The target was an antibiotic biosynthesis monooxygenase: MSIVRINAITVPPDAGNELMRRFEQRVGEVETMKGFESLELLRPADGDTWFVYTRWASEADFLGWVSSPAFARGHAEASEQPVAHGAELLSFDIVLEAAPISKDAA

The starting binder was a 78-residue minibinder: SSEWKRRLRELADRYISGEKISAEELSELLELIVEHGTLKQGLAFYRIYYGPNALSPEYQAKTKDEVREIVEEVLAAN

Computed backbone of the complex, before any changes:
């Protein structure tokens, strides 16, 4: 059963474009990982908390990504030139999901 | 093998004592725990790893007992 892991980060009002640029570089690395299903970078409608919303086939697959060299490089760069001031991992199981009916979702 | 256990102990001891640890070394510690521990242990350490300033001495001091517990459990199970 697929899972959701959200890295919640606080991003100053003027740092959003740099955050998006950094994530464009990371998407090419994460999309090849075992069990990767989707990534969405969510800009807050209110406040300064952005979500890096990721969906994985399993928790083991998520941990495989965050312990990977590609993730470590991005984390090290963020630590040296931070655009965010806080970080928190929010963890969810998907207990209900619906898909569009209008197309054969096969 | 005993090589990964020795490295895990070395990195964990440095973290717990408040010695300087690089971002690469902190990632190596996560990798070892994820590879050799349970999913629960890996997730527990990731929450510390991704914390607000995992490389700062103050944060290391705040989290050292939890890190010690995780690492000792991984080593005891192997």
């Amino acid at each position: 059963m697929s899972i959701v892991r959200i890295n919640a980060i606080t991003v100053p009002p003027d740092a959003g474009n740099e955050l998006m640029r950094r994530f464009e570089q990371r998407v090419g690395e994460v999309e090849t990982m075992k069990g990767f299903e989707s990534l969405e970078l969510l800009r807050p409608a209110d406040g300064d908390t952005w979500f890096v919303y990721t969906r994985w086939a399993s928790e083991a697959d998520f941990l495989g990504w965050v312990s990977s060299p590609a993730f470590a490089r991005g984390h090290a760069e963020a630590s040296e030139q931070p655009v965010a001031h806080g970080a928190e991992l929010l963890s969810f199981d998907i207990v209900l999901e619906a898909a569009p009916i209008s197309k054969d979702a096969a | 093998s005993s090589e990964w256990k020795r490295r895990l102990r070395e990195l964990a001891d440095r973290y717990i004592s408040g010695e300087k640890i690089s971002a690469e070394e902190l990632s190596e510690l996560l990798e070892l725990i994820v590879e050799h521990g349970t999913l629960k242990q890996g997730l527990a350490f990731y929450r510390i790893y991704y914390g607000p300033n995992a490389l700062s001495p103050e944060y290391q001091a705040k989290t050292k007992d939890e890190v010690r517990e995780i690492v000792e459990e991984v080593l005891a199970a192997n």

The site on the target comprised a largely helical stretch from Glu59 to Ser79 and neighboring strands bearing Asn7 and His85 to Ser91. All structures and outcomes described here were computed from models of the interface, and none was measured. Each design was ranked against the template, the best design up to that point. The first template was the starting binder, which could not be placed on the target with confidence.

With histidine in place of Tyr50, in the binder's third helix, predicted binding moved in no clear direction. Neither aromatic ring gave a reliable pose, so there were no contacts to compare, and the template was kept.

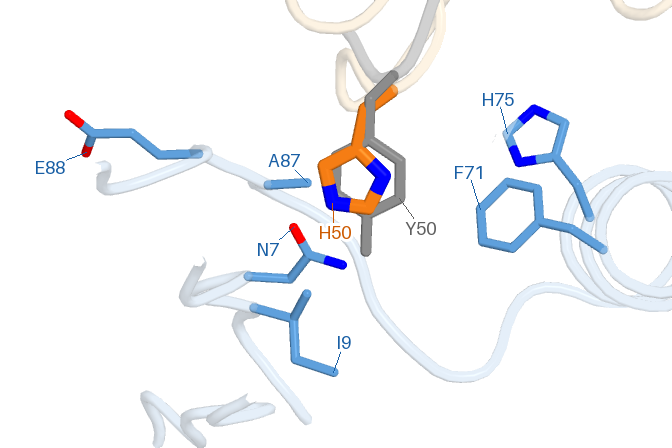
Histidine (orange) in place of Tyr50 (gray), with target residues including Asn7, Phe71, His75 and Ala87 in blue. Each close-up shows one of several predicted models, with close polar atoms joined by dashes; the description keeps to bonds found in a majority of the models.

When glutamate stood in place of Tyr49, in the same helix, the binder's predicted hold tightened. A credible pose emerged, although Glu49 only grazed the target's His75, too little contact to explain the gain. This design became the template.

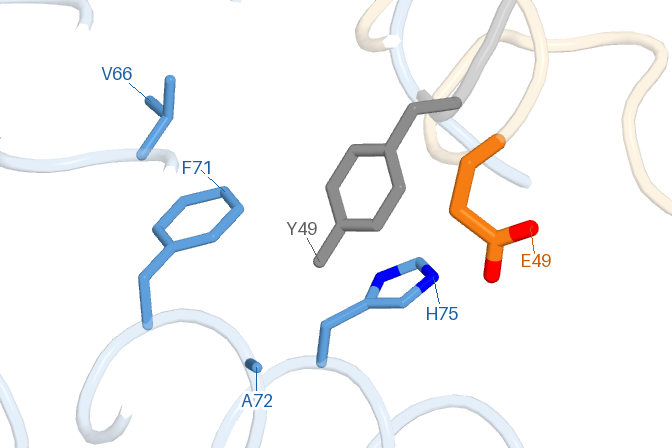
Glutamate in place of Tyr49, with target Val66, Phe71, Ala72 and His75.

Given valine in place of Glu24 and asparagine in place of Ser27, both in the second helix, the binder was expected to bind far worse. Glu24 had formed a salt bridge with the target's Arg73, while Ser27 had hydrogen-bonded to the backbone of its Ser67 and rested against its Pro69. The design had no dependable pose and was dropped. Valine cannot form a salt bridge, but either change could have been responsible.

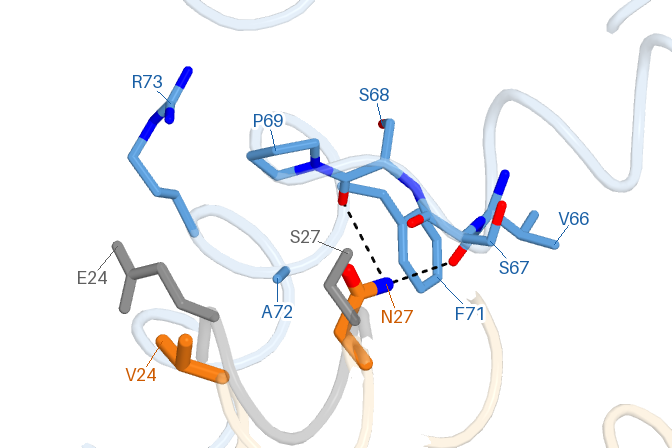
Valine in place of Glu24 and asparagine in place of Ser27, with target residues including Ser67, Pro69 and Arg73.

For histidine in place of Ser27, methionine in place of Tyr50 and glutamine in place of Gly51, the prediction was improved binding. His27 hydrogen-bonded to the target backbone at both Ser67 and Ser68 and reached Ala72. Tyr50 had lain against the target's Phe71 and His75, with a backbone hydrogen bond to Ala87; the flexible Met50 instead settled among strand residues Asn7, Ala87, Glu88 and Leu89. In the loop after the third helix, Gln51 bonded to the backbone of target Ala87, a residue glycine had only brushed. All three changes were carried forward, their separate contributions unresolved.

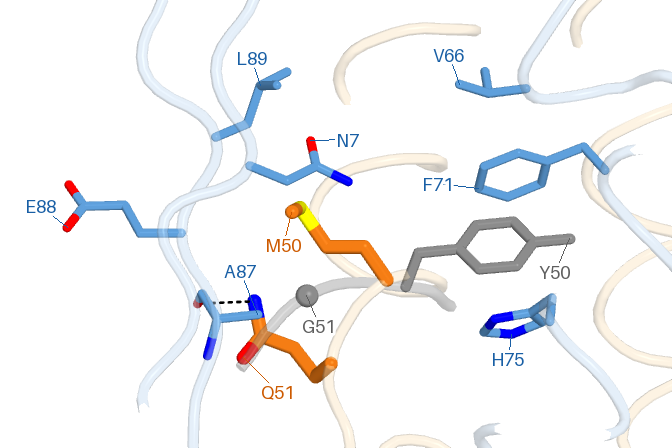
Methionine in place of Tyr50 and glutamine in place of Gly51, with target residues including Asn7, Ala87, Glu88 and Leu89.

Predicted affinity fell sharply with glutamine in place of Val34, glutamate in place of Tyr46 and phenylalanine in place of Gln51. Val34, in the second helix, had touched the target's Leu63 and Ser67. Tyr46, in the third, had nestled among target Phe62, Val66, Phe71 and Leu89 while hydrogen-bonding to Asn7. No reliable pose remained, and the template stood. A charge in such nonpolar surroundings was plausibly costly, though that change was never tested alone.

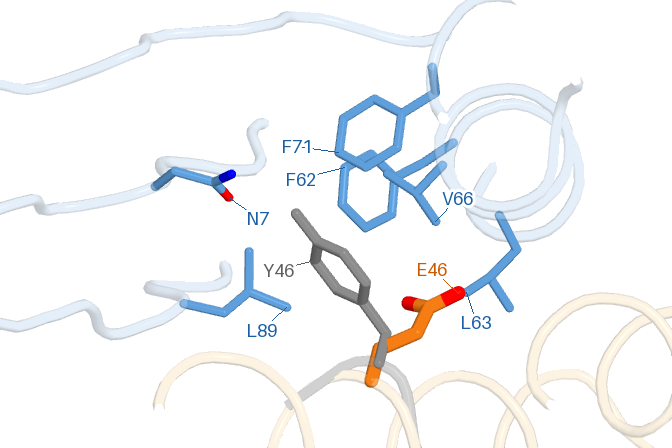
Glutamate in place of Tyr46, laid onto the earlier pose, with target Asn7, Phe62, Leu63, Val66, Phe71 and Leu89.

Predicted affinity went down with isoleucine in place of Met50. Isoleucine kept the contacts with target Ala87, Glu88 and Leu89 but missed Asn7, and the binder's Gln51 no longer packed against Ala87. The shorter, branched side chain probably fitted the strands less well, and methionine stayed.

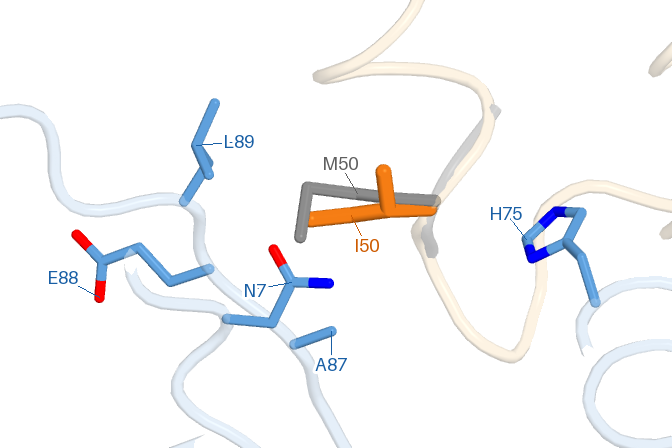
Isoleucine in place of Met50, with target Asn7, His75, Ala87, Glu88 and Leu89.

Aspartate in place of Glu49 left predicted binding about level. Both acids lay against the target's His75 and made a backbone hydrogen bond with it. Aspartate added a further hydrogen bond to that histidine without evident benefit, and was not adopted.

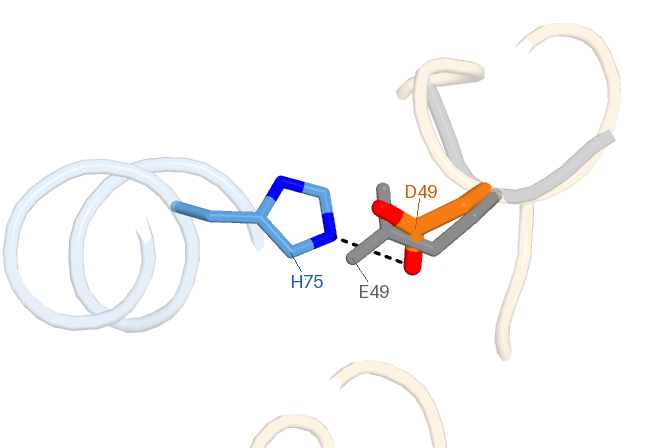
Aspartate in place of Glu49, with target His75.

Once valine stood in place of Gln51, the modelled hold loosened greatly. Glutamine had hydrogen-bonded to the backbone of target Ala87, whereas the valine design could not be placed reliably. Valine's side chain offers no such bond, and its branching may also have strained the loop. Glutamine was retained.

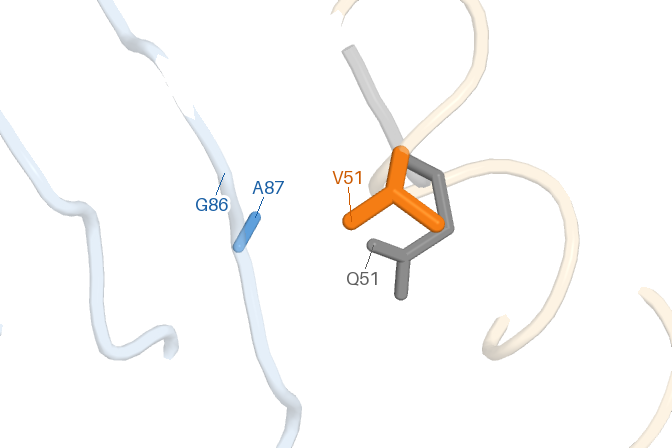
Valine in place of Gln51, with target Gly86 and Ala87.

Given lysine in place of Arg47 and leucine in place of Pro52, the binder was predicted to bind much worse. From the third helix, Arg47 had hydrogen-bonded to the target's Ser91 and Leu89 backbone; from the loop, Pro52 had covered target Ala84, His85 and Gly86. The pose became uncertain and the pair was discarded. Losing arginine's forked array of hydrogen-bond donors, proline's rigidity, or both could have been the cause.

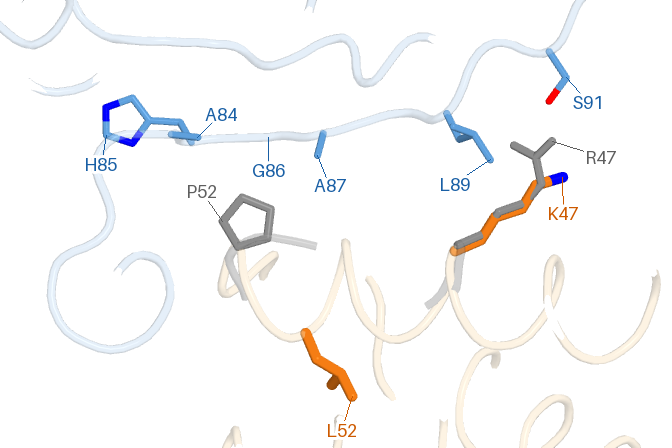
Lysine in place of Arg47 and leucine in place of Pro52, laid onto the earlier pose, with target Ala84 to Ala87, Leu89 and Ser91.

The binder was altered with proline in place of Glu49, and its computed grip was greatly loosened. Glu49 had shared a backbone hydrogen bond with the target's His75, but proline left no trustworthy pose. Lacking an amide hydrogen, it probably disturbed the third helix. The template was unchanged.

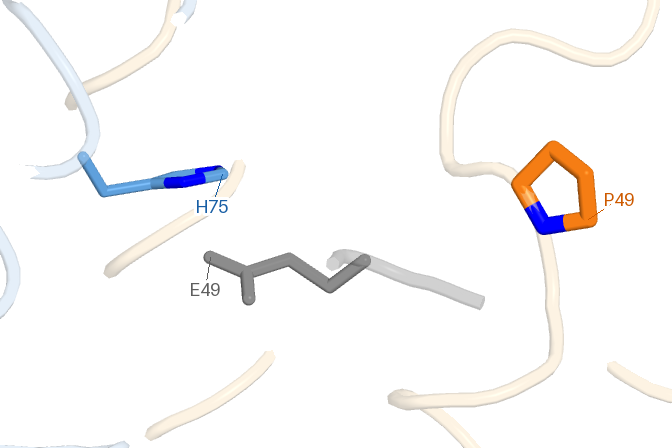
Proline in place of Glu49, laid onto the earlier pose, with target His75.

For alanine in place of Pro52, the prediction was weaker binding. Where proline had spanned the target's Ala84 to Gly86, alanine merely skimmed His85, and the binder's Gln51 and Leu39 also lost packing. The ring seemed to supply both surface and loop shape, and it was kept.

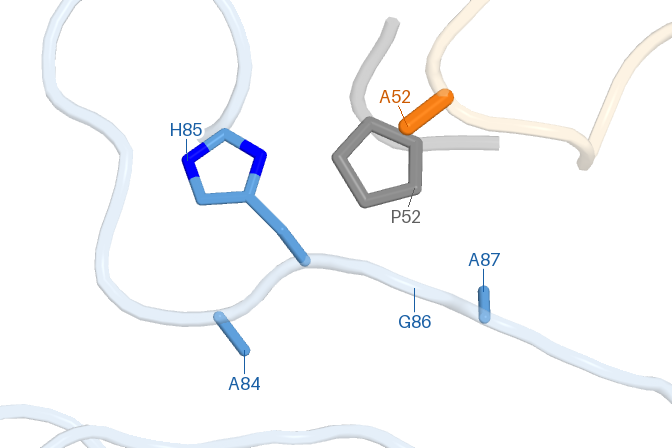
Alanine in place of Pro52, with target Ala84 to Ala87.

Predicted affinity rose sharply with tyrosine in place of Glu49. Tyrosine preserved the packing and backbone hydrogen bond with the target's His75 and also reached Phe71, an aromatic neighbor likely to suit a ring better than a carboxylate. This design became the template, restoring a residue whose removal had earlier helped. The value of Tyr49 apparently depended on the intervening changes at binder positions 27, 50 and 51; one possibility is that Tyr50 had competed for the same target rings.

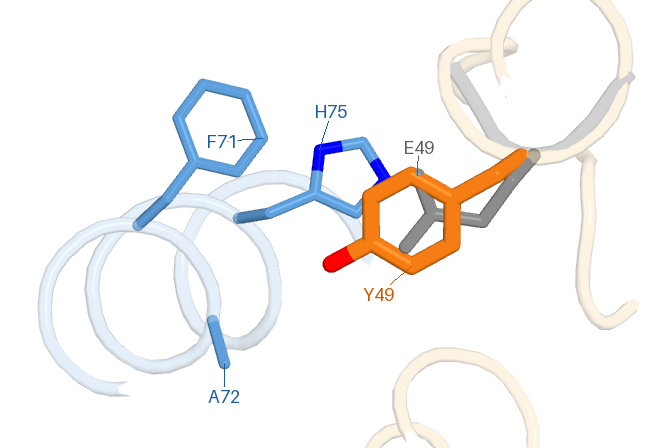
Tyrosine in place of Glu49, with target Phe71, Ala72 and His75.

Serine in place of Glu31, in the second helix, and alanine in place of Leu55, in the loop, together sent predicted binding downward. Ser31 traded packing against the target's Ser67 for a hydrogen bond to its backbone, and Ala55 lost leucine's faint touch on target Ser79. The binder's Leu30 also parted from Ser67, and its Met50 from Asn7. The new bond apparently did not repay the losses, and neither change was kept.

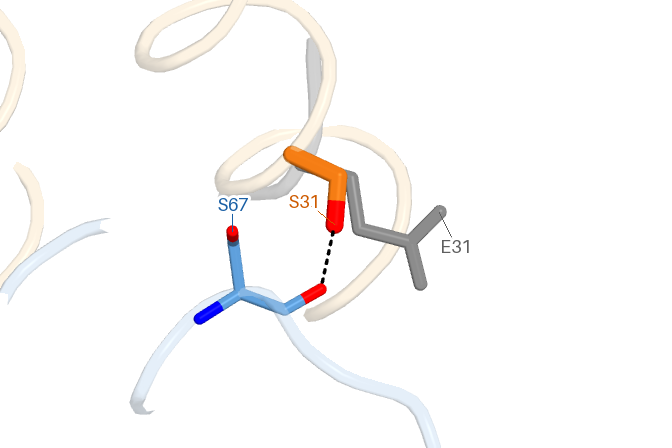
Serine in place of Glu31, with target Ser67.

With lysine in place of Leu55, the predicted hold loosened. Lysine found no lasting partner where leucine had grazed target Ser79, and the binder's Met50 again left the target's Asn7 while gaining Phe71 and His75. Leucine, which stayed, may have helped indirectly by steadying the loop.

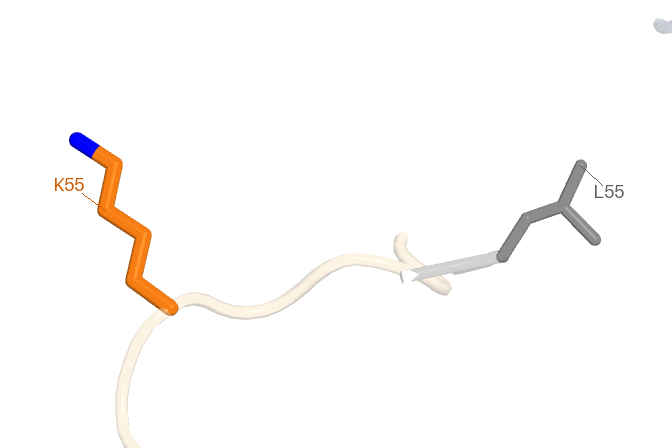
Lysine in place of Leu55, with the old binder laid onto the new pose and no target residue near enough to draw.

Given alanine in place of Gln51, the binder was expected to bind worse. A methyl group could not replace glutamine's hydrogen bond to target Ala87 and made no persistent contact, while the binder's Tyr49 lost its backbone bond with His75. As with valine, the result suggested a role for the long polar side chain, which remained in the template.

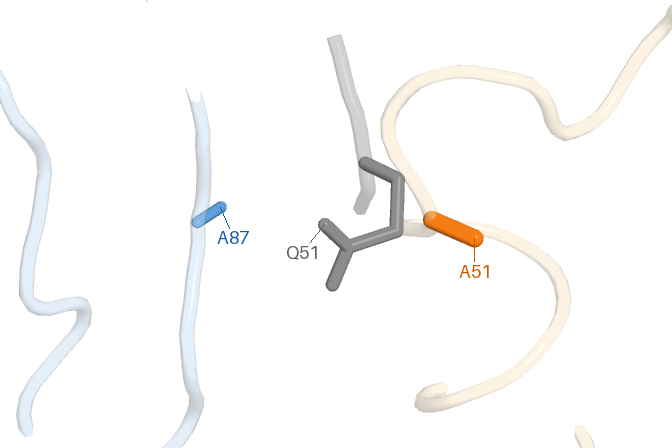
Alanine in place of Gln51, with target Ala87.

The binder was altered with leucine in place of Ala23 and tyrosine in place of Leu39, and its modelled grip was tightened. In the second helix, Leu23 extended alanine's contact with target Ala76 to include His75. In the third, Tyr39 met the same target residues as leucine had: Glu59, Ala60 and Leu63. Either larger side chain may have buried more surface, and both were carried forward.

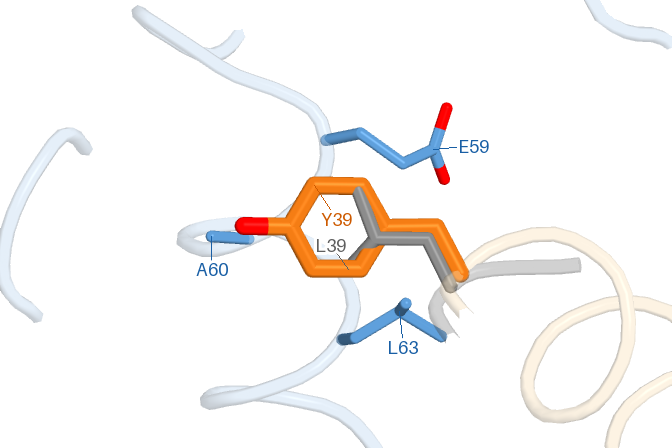
Tyrosine in place of Leu39, with target Glu59, Ala60 and Leu63.

That design ranked best overall, far above the start and with a confidently predicted interface. It differed from the start by Leu23, His27, Tyr39, Met50 and Gln51: SSEWKRRLRELADRYISGEKISLEELHELLELIVEHGTYKQGLAFYRIYMQPNALSPEYQAKTKDEVREIVEEVLAAN

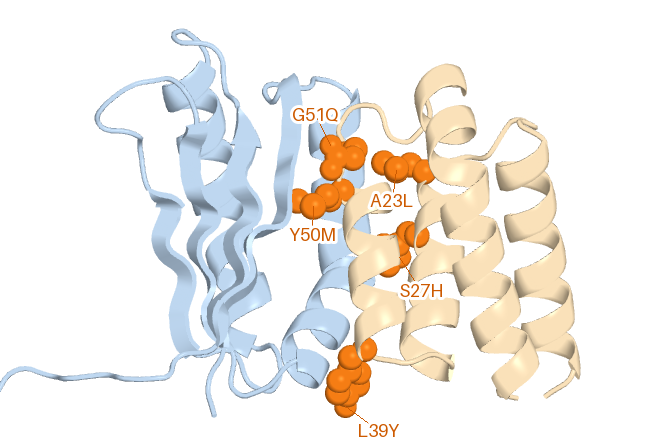
The whole final complex, with the target pale blue, the binder pale orange and the side chains that differ from the start as orange spheres.

The predictions favored a binder that covered the target's helical face with mostly nonpolar side chains and hydrogen-bonded to exposed backbone nearby. Aromatic rings at binder positions 46 and 49 met the patch around target Phe71. Along the target's strands, the preferred residues were a long, unbranched methionine at 50, a glutamine at 51 to reach the Ala87 backbone, and a rigid proline at 52. The binder's His27 bonded to the target backbone at Val66 and Ser68, and its Leu23, Leu30, Glu31, Val34, Tyr39, Leu43 and Arg47 completed the packing, though none of these, nor Tyr46, was tested singly.

The predictions disfavored proline at binder position 49, isoleucine at 50, small or branched nonpolar residues at 51, alanine at 52 and lysine at 55, as well as combinations that removed Tyr46 or Arg47. They favored tyrosine at 49 only in the altered setting of His27, Met50 and Gln51, so a side chain was best judged together with its neighbors.